Client: The target is a type II toxin-antitoxin system RelE/ParE family toxin from Lactobacillales, possibly just one domain of it: MTSNEEKNLTFLYPPAFDKEWKKCGLTQSDKEEMESLLSHFNQQENHIGRPYLGDTIQKTGGAIKLRFSPESSKKGKSGSYRIIYFIALENTYAFLDVYPKSAKESLTDRDKKEIKQFITDFKKITKKGAN

The starting binder is a nanobody: QVKLEESGGGSVQTGGSLRLTCAASGRTRYLLAMGWFRQAPGKEREFVSGIELSSGNTGYADSVKGRFTISRDNAKNTVDLQMNSLKPEDTAIYYCAASITLDDLSSASMYLYWGQGTQVTVSS

The predicted pose of the binder on its target:
């Protein structure tokens, strides 16, 4: 008997996210690194009072901003990235945006509204499937 | 928030071909899948074909396998349905649909956004 009952994590990558990932110069190896980081945190459970890695973005209905510095870009803060994502059903990670830290300080109100609508729609369709 | 517009429908004789295009506009950034459903008069809507936008993985109803081919162009936010060897039983309104999930390409309940449909008529 093992206590490692693997949660089968689902990572959803819209083509628009993959386009931005490539524009950032990030590779498949970097993506696997990000997935490992999220998976490792998820396996530790919420014992330190944080249910997910990153910071919740207000007015989005639950989007999370992750600060990501892959090993391939460890060159101070200029190689640092922001990943916007959402967790549904505890095991589904929907990736919404990625950009270098230098490109923007925060999401605009329009960005947040668009993300909020997406999250609302996502919750609606996934609850329909669960019922 | 997501608008889907179908084009390419029309009339063709048995054995002919048509190419349908669905163009997505609006909040397309988070789309994960697109597909085609059809509904003939007096019948229930049925799955025709679907495609996962990132991977390119496809699905087809048994009745169209080998005759229809779905493809996508992520740069244009379009999907096409190439319909060859058309039969009178392919006559229907064809609806484009789009999803923000990847559960089951063939399940209509997984598609949140729908086009208004385009008529395809196949005559003897």
């Amino acid at each position: 008997m093992t206590s490692n009952e693997e949660k089968n994590l689902t990572f959803l990558y819209p083509p628009a996210f993959d386009k931005e990932w490539k524009k950032c110069g990030l590779t498949q190896s970097d993506k696997e690194e990000m997935e490992s980081l999220l998976s490792h945190f998820n396996q530790q459970e919420n014992h330190i009072g944080r249910p997910y890695l990153g910071d919740t973005i207000q007015k989005t209905g639950g989007a999370i901003k992750l600060r990501f510095s892959p090993e391939s870009s460890k060159k101070g803060k200029s190689g640092s990235y922001r990943i916007i994502y959402f967790i549904a059903l505890e095991n589904t990670y929907a990736f919404l945006d990625v950009y270098p830290k230098s490109a923007k300080e925060s999401l605009t109100d329009r960005d947040k509204k668009e993300i909020k609508q997406f999250i609302t729609d996502f919750k609606k369709i996934t609850k329909k499937g669960a019922n | 928030q997501v608008k889907l517009e179908e084009s390419g429908g029309g009339s063709v004789q048995t054995g002919g071909s048509l190419r349908l295009t669905c163009a997505a506009s609006g909040r397309t950034r988070y789309l994960l899948a697109m597909g085609w459903f059809r509904q003939a008069p007096g019948k229930e809507r049925e799955f025709v074909s679907g495609i996962e936008l990132s991977s390119g993985n496809t699905g087809y109803a048994d009745s169209v396998k080998g005759r229809f081919t779905i493809s996508r162009d992520n740069a244009k936010n379009t999907v096409d349905l190439q319909m060859n060897s058309l039969k009178p039983e392919d006559t229907a309104i064809y609806y484009c649909a789009a999803s923000i999930t990847l559960d089951d390409l063939s399940s209509a309940s997984m598609y949140l956004y729908w086009g208004q449909g385009t008529q395809v008529t196949v005559s003897s």

Both chains are numbered sequentially, with no antibody scheme. What is the site like?

Consultant: It combines a stretch of the target from L12 to D18, a strand carrying L96 and D97, and a helix running through E114, F118, D121, F122 and I125. The nanobody meets it mainly with CDR1 and CDR3, while CDR2 lies near the target's P15 and D18. All structures and binding effects we discuss are computed, not measured. Each mutant is compared with the template, meaning the best design so far.

Client: Take Y30N with S109G. Y30 in CDR1 rests on the target's L96 and F118, and S109 in CDR3 only grazes its I125 and K128.

Consultant: That mutant is a much poorer predicted binder, with no reliable placement on the target. Removing a ring from a hydrophobic surface is the likelier cause, though glycine could also loosen CDR3.

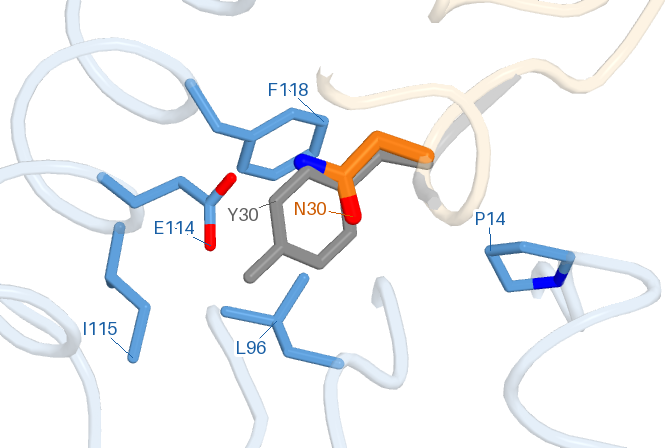
Y30N, laid onto the template's pose, near target residues P14, L96 and F118, with the old side chain gray, the new one orange and the target blue. In every panel, a dashed line is a polar contact in that particular model; some don't hold up in repeat predictions, and the text doesn't count them.

Client: What about L53G and L112W? L53 in CDR2 touches the target's P15, and L112 in CDR3 lies against its D121.

Consultant: Predicted binding is far poorer, and the complex has no dependable pose. Glycine may leave P15 uncovered, or tryptophan may crowd the helix; the pair cannot tell us which.

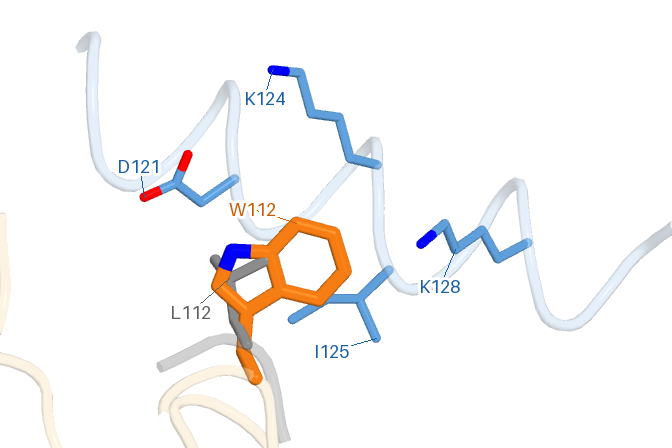
L112W beside target residues D121, K124, I125 and K128.

Client: Suppose those L96, F118 and D121 contacts are instead left to Y30W and L112R.

Consultant: The result is a comparable predicted binder, so the template stays. W30 spreads over the target's P14, L96, E114, I115 and F118 and hydrogen-bonds to the L96 backbone. R112 forms a salt bridge with the target's D121 and touches I125, while the binder's R29 leaves A16. The added contacts bring no net gain, for reasons they don't reveal.

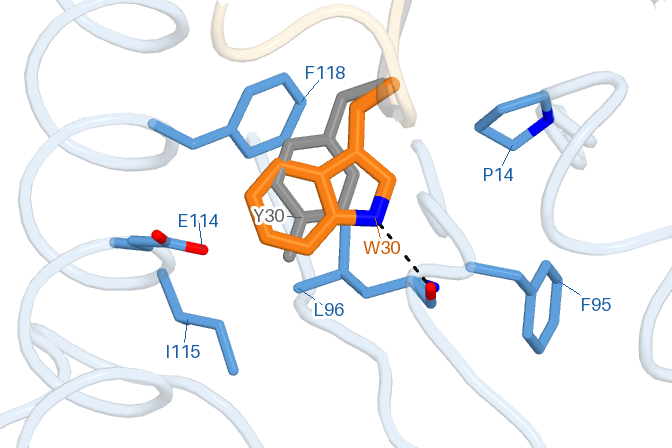
Y30W among target residues P14, L96, E114, I115 and F118.

Client: And Y30W with S54N? Besides Y30's packing on L96 and F118, that alters S54 in CDR2, which hydrogen-bonds to the target's D18.

Consultant: This is a better predicted binder, and both changes enter the template. W30 makes the same broad contacts and backbone bond. N54 keeps D18, touches the target's P15 and hydrogen-bonds to its Y13 backbone. Elsewhere, the binder's L112 reaches I125, and its R29 loses A16 and the salt bridge to D97. An indole and an amide plausibly suit a site that mixes hydrophobic surface with exposed backbone, but neither change is tested alone.

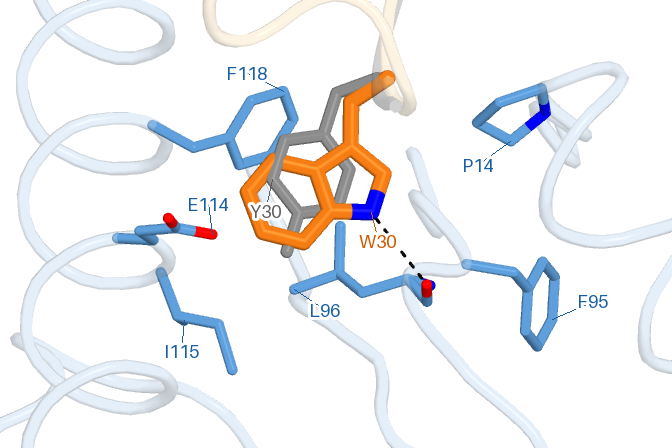
Y30W with target residues P14, F95, L96, I115 and F118.

Client: How does N57S fare? N57 is in CDR2 and has no lasting contact with the target.

Consultant: Predicted binding is essentially unchanged. Serine makes no steady contact either, as expected of a small polar swap away from the interface. We keep N57.

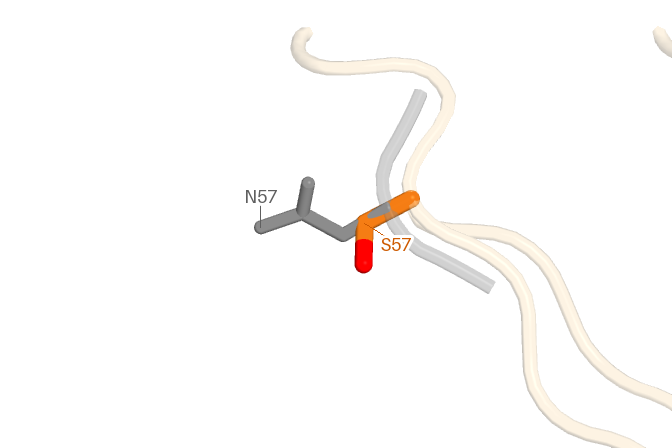
N57S, with no target residue near enough to draw.

Client: Consider N54H and L112W. N54 bonds to the target's Y13 backbone and D18 and touches P15; L112 lies on its D121 and I125.

Consultant: Together they make a poorer predicted binder. H54 keeps D18 and leans on Y13, but loses the backbone bond and P15. W112 rests on the target's K124 and I125. The binder's Y113 loses its bond to D121 and R27 leaves F118, although R29 regains D97 and both I100 and T101 reach I125. The lost hydrogen bonds may outweigh those gains, and either change could be responsible.

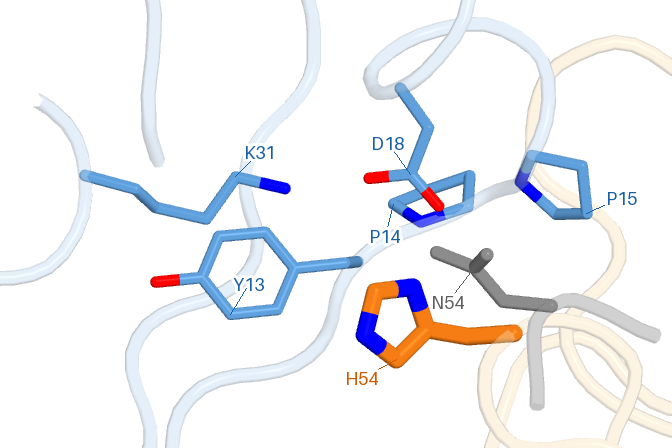
N54H near target residues Y13, P14, P15 and D18.

Client: What of R29F with N54L? R29 in CDR1 now just brushes the target's P14, A16, D111 and E114, while N54 holds Y13, P15 and D18.

Consultant: We get a much poorer predicted binder whose position is uncertain. Leucine cannot make N54's side-chain hydrogen bonds, and phenylalanine removes a positive charge near acidic residues. Both could hurt.

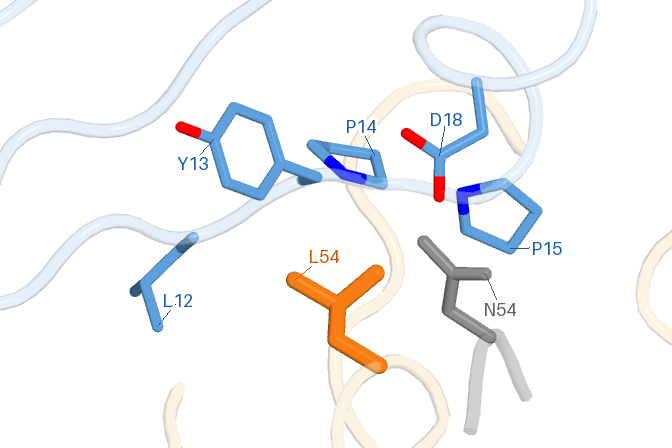
N54L near target residues Y13, P14, P15 and D18.

Client: D103K reverses a charge in CDR3, where D103 has no steady partner on the target. What happens?

Consultant: It gives a better predicted binder and joins the template. K103 has no steady partner in this model either, and the binder's T101 loses the target's F122, so contacts don't explain the gain. One possibility is that a positive charge is more welcome near the target's E90.

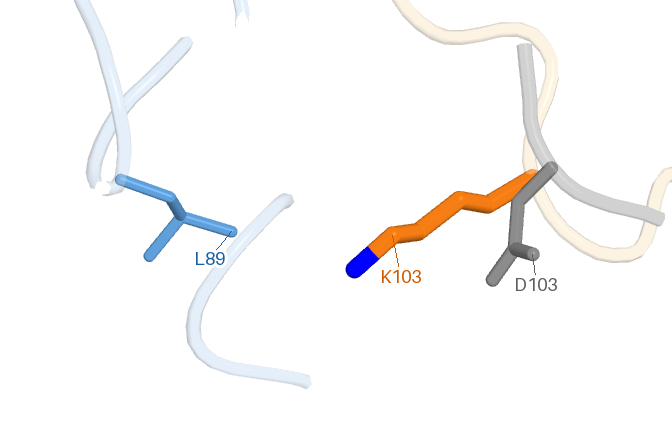
D103K near the target's L89.

Client: Take I100Y and A108T, both in CDR3. I100 packs against the target's F118, D121, F122 and I125, while A108 makes no regular contact.

Consultant: The mutant is a poorer predicted binder. Y100 retains F118, D121 and F122 but loses I125, and T108 stays clear of the target. A compact branched side chain may fit this helix better than a long ring, though T108 could affect the loop's shape.

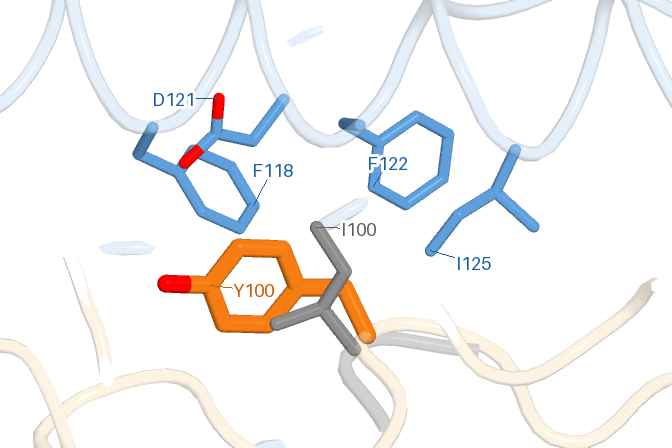
I100Y against target residues F118, D121, F122 and I125.

Client: And L102F alone? L102 in CDR3 touches the target's L12.

Consultant: Predicted binding is poorer. F102 still touches L12 and finds no new partner. The rigid ring may be awkward there, but the contacts show no clear cause.

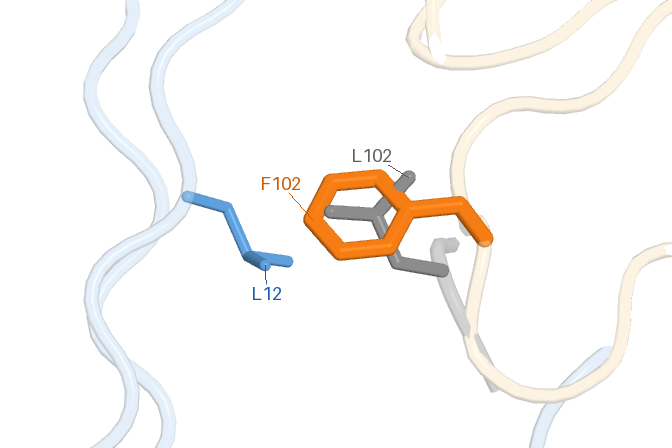
L102F beside the target's L12.

Client: Y111F removes a hydroxyl from CDR3, where Y111 only skims the target's I125.

Consultant: It is neither a better nor a poorer predicted binder, so Y111 stays. F111 has no steady contact, while the binder's R27, L112 and Y113 pick up packing on the target's E114, K124 and D121, respectively. The hydroxyl seems dispensable.

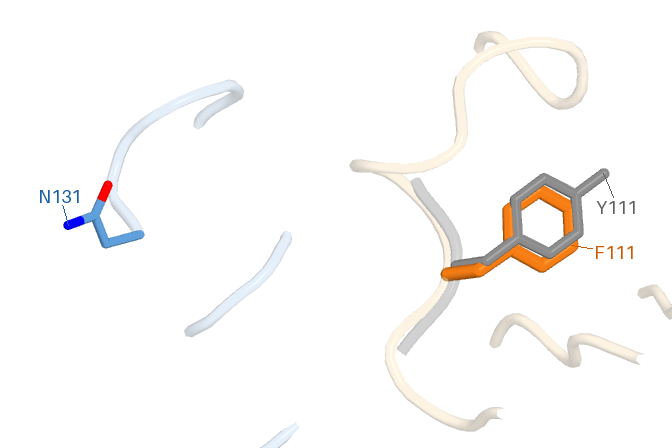
Y111F near the target's N131.

Client: What about R27L with L53W? R27 in CDR1 lies along the target's Q117 and F118 and forms a salt bridge with D121. L53 sits on its P15.

Consultant: That yields a far poorer predicted binder. L27 touches only the target's E114. W53 still meets P15, but the binder's framework residue N74 no longer does, and R29 returns to A16. I suspect the loss of arginine, whose long chain packs while its tip pairs with an acid, although bulk at 53 may contribute.

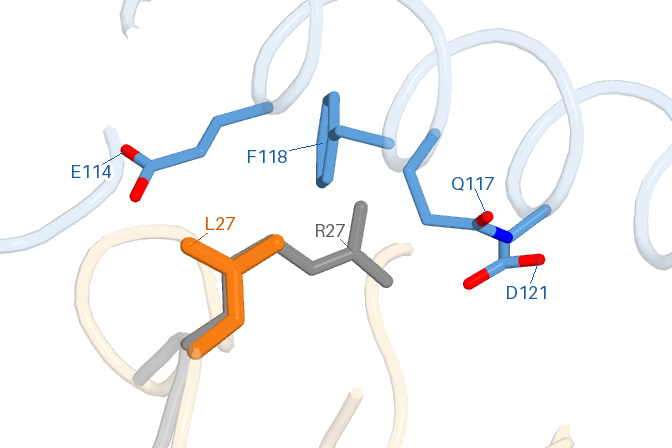
R27L beside target residues E114, Q117, F118 and D121.

Client: Consider L31P and L32S in CDR1. L31 has glancing contact with the target's P14 and P15, and L32 packs against its L12 and P14.

Consultant: This pair is a much poorer predicted binder, with no trustworthy pose. Serine gives up hydrophobic cover for L12 and P14, and proline could distort the loop carrying W30. Their effects cannot be separated.

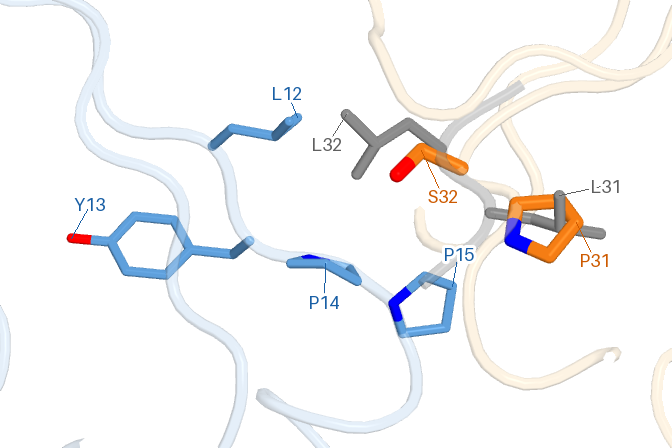
L32S and L31P near target residues L12, Y13, P14 and P15.

Client: L102G removes the side chain that touches the target's L12. How does that go?

Consultant: Predicted binding stays about level, and we keep leucine. G102 loses L12, and the binder's Y113 loses its bond to D121. Meanwhile T101 regains the target's F122, and R27 bonds to the E114 backbone. Taken with L102F, this suggests that position 102 tolerates lost bulk more readily than an added ring.

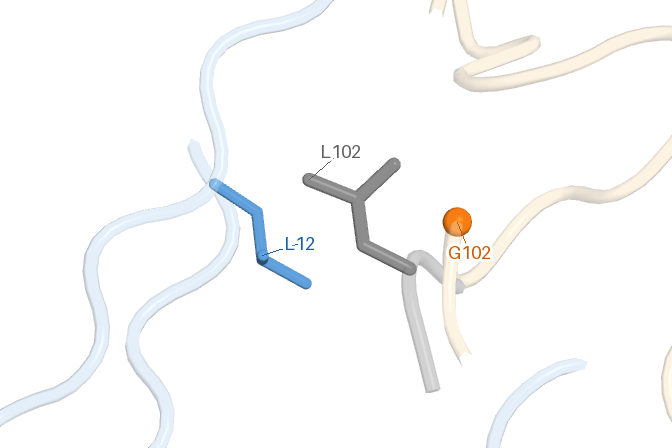
L102G beside the target's L12.

Client: What about S106T and L112A in CDR3? S106 has no steady contact, and L112 currently rests on the target's D121.

Consultant: The mutant is a better predicted binder, and both changes carry forward. T106 remains off the target, while A112 touches its I125. The binder's Y113 gains packing on D121, T101 on F122 and R27 on E114. A small residue at 112 may let its neighbors settle against the helix, but T106 could also help by shaping the loop.

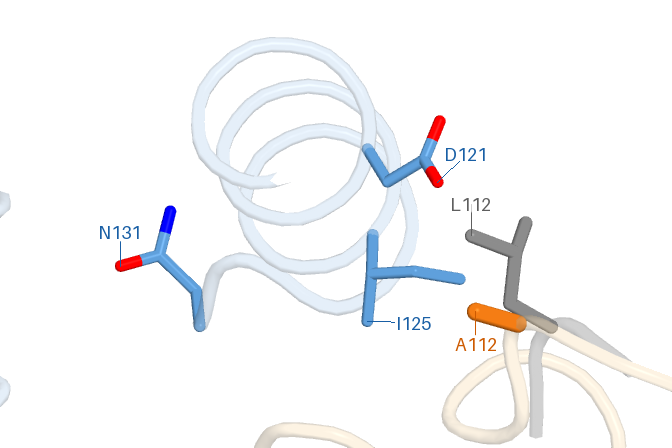
L112A near target residues D121, I125 and N131.

Client: And W30T with A112D? W30 covers the target's P14, L96, E114, I115 and F118 and bonds to the L96 backbone; A112 touches its I125.

Consultant: Predicted binding is much poorer, and no convincing pose emerges. Threonine cannot span the surface tryptophan covers, and aspartate puts a negative charge near the target's D121. Either could account for it.

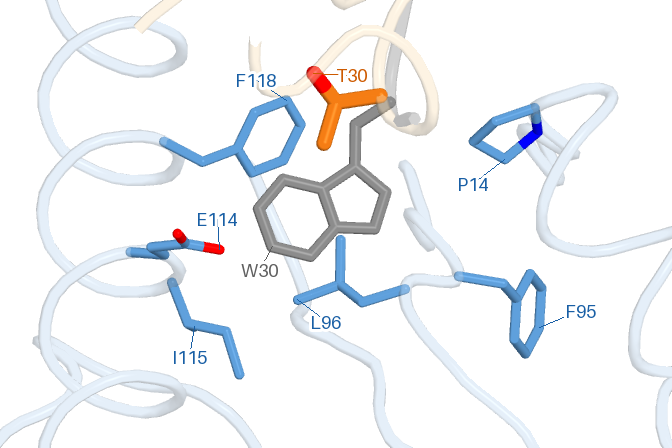
W30T, laid onto the template's pose, among target residues P14, L96, I115 and F118.

Client: Which design comes out best overall?

Consultant: The one carrying Y30W, S54N, D103K, S106T and L112A: QVKLEESGGGSVQTGGSLRLTCAASGRTRWLLAMGWFRQAPGKEREFVSGIELNSGNTGYADSVKGRFTISRDNAKNTVDLQMNSLKPEDTAIYYCAASITLKDLTSASMYAYWGQGTQVTVSS

It is a far better predicted binder than the start, with a confidently modelled interface. In this model, K103 does form a salt bridge with the target's E90.

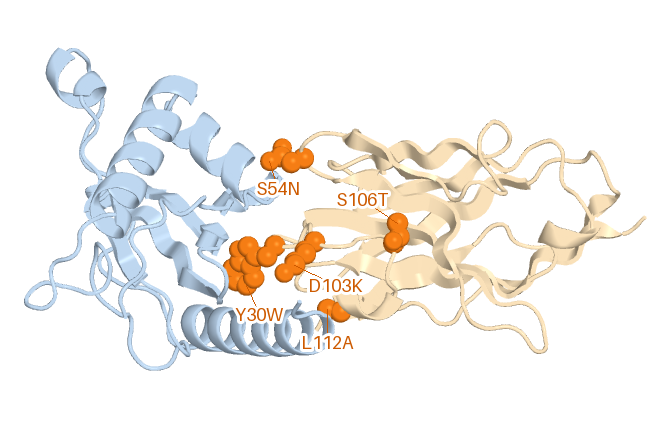
The whole final complex, with the target pale blue, the binder pale orange and side chains that differ from the start as orange spheres.

Client: So what does this target want from a binder?

Consultant: The predictions favor a large aromatic at binder position 30, covering the target's P14, L96, I115 and F118, with tryptophan adding a backbone bond. Hydrophobic L32 and L53 cover the target's L12-to-P15 stretch, helped by N74, and an amide at 54 bonds to its Y13 backbone and D18. Along the helix, the binder's R27 and Y113 engage D121, I100 and T101 pack around F122, and a small residue fits at 112. Lysine is favored over aspartate at 103.

They disfavor phenylalanine at 102. With less certainty, because these changes come in pairs, they also argue against small polar residues at 30 or 32, proline at 31, leucine at 27 or 54, histidine at 54, phenylalanine at 29, glycine or tryptophan at 53, tyrosine at 100, and tryptophan or aspartate at 112.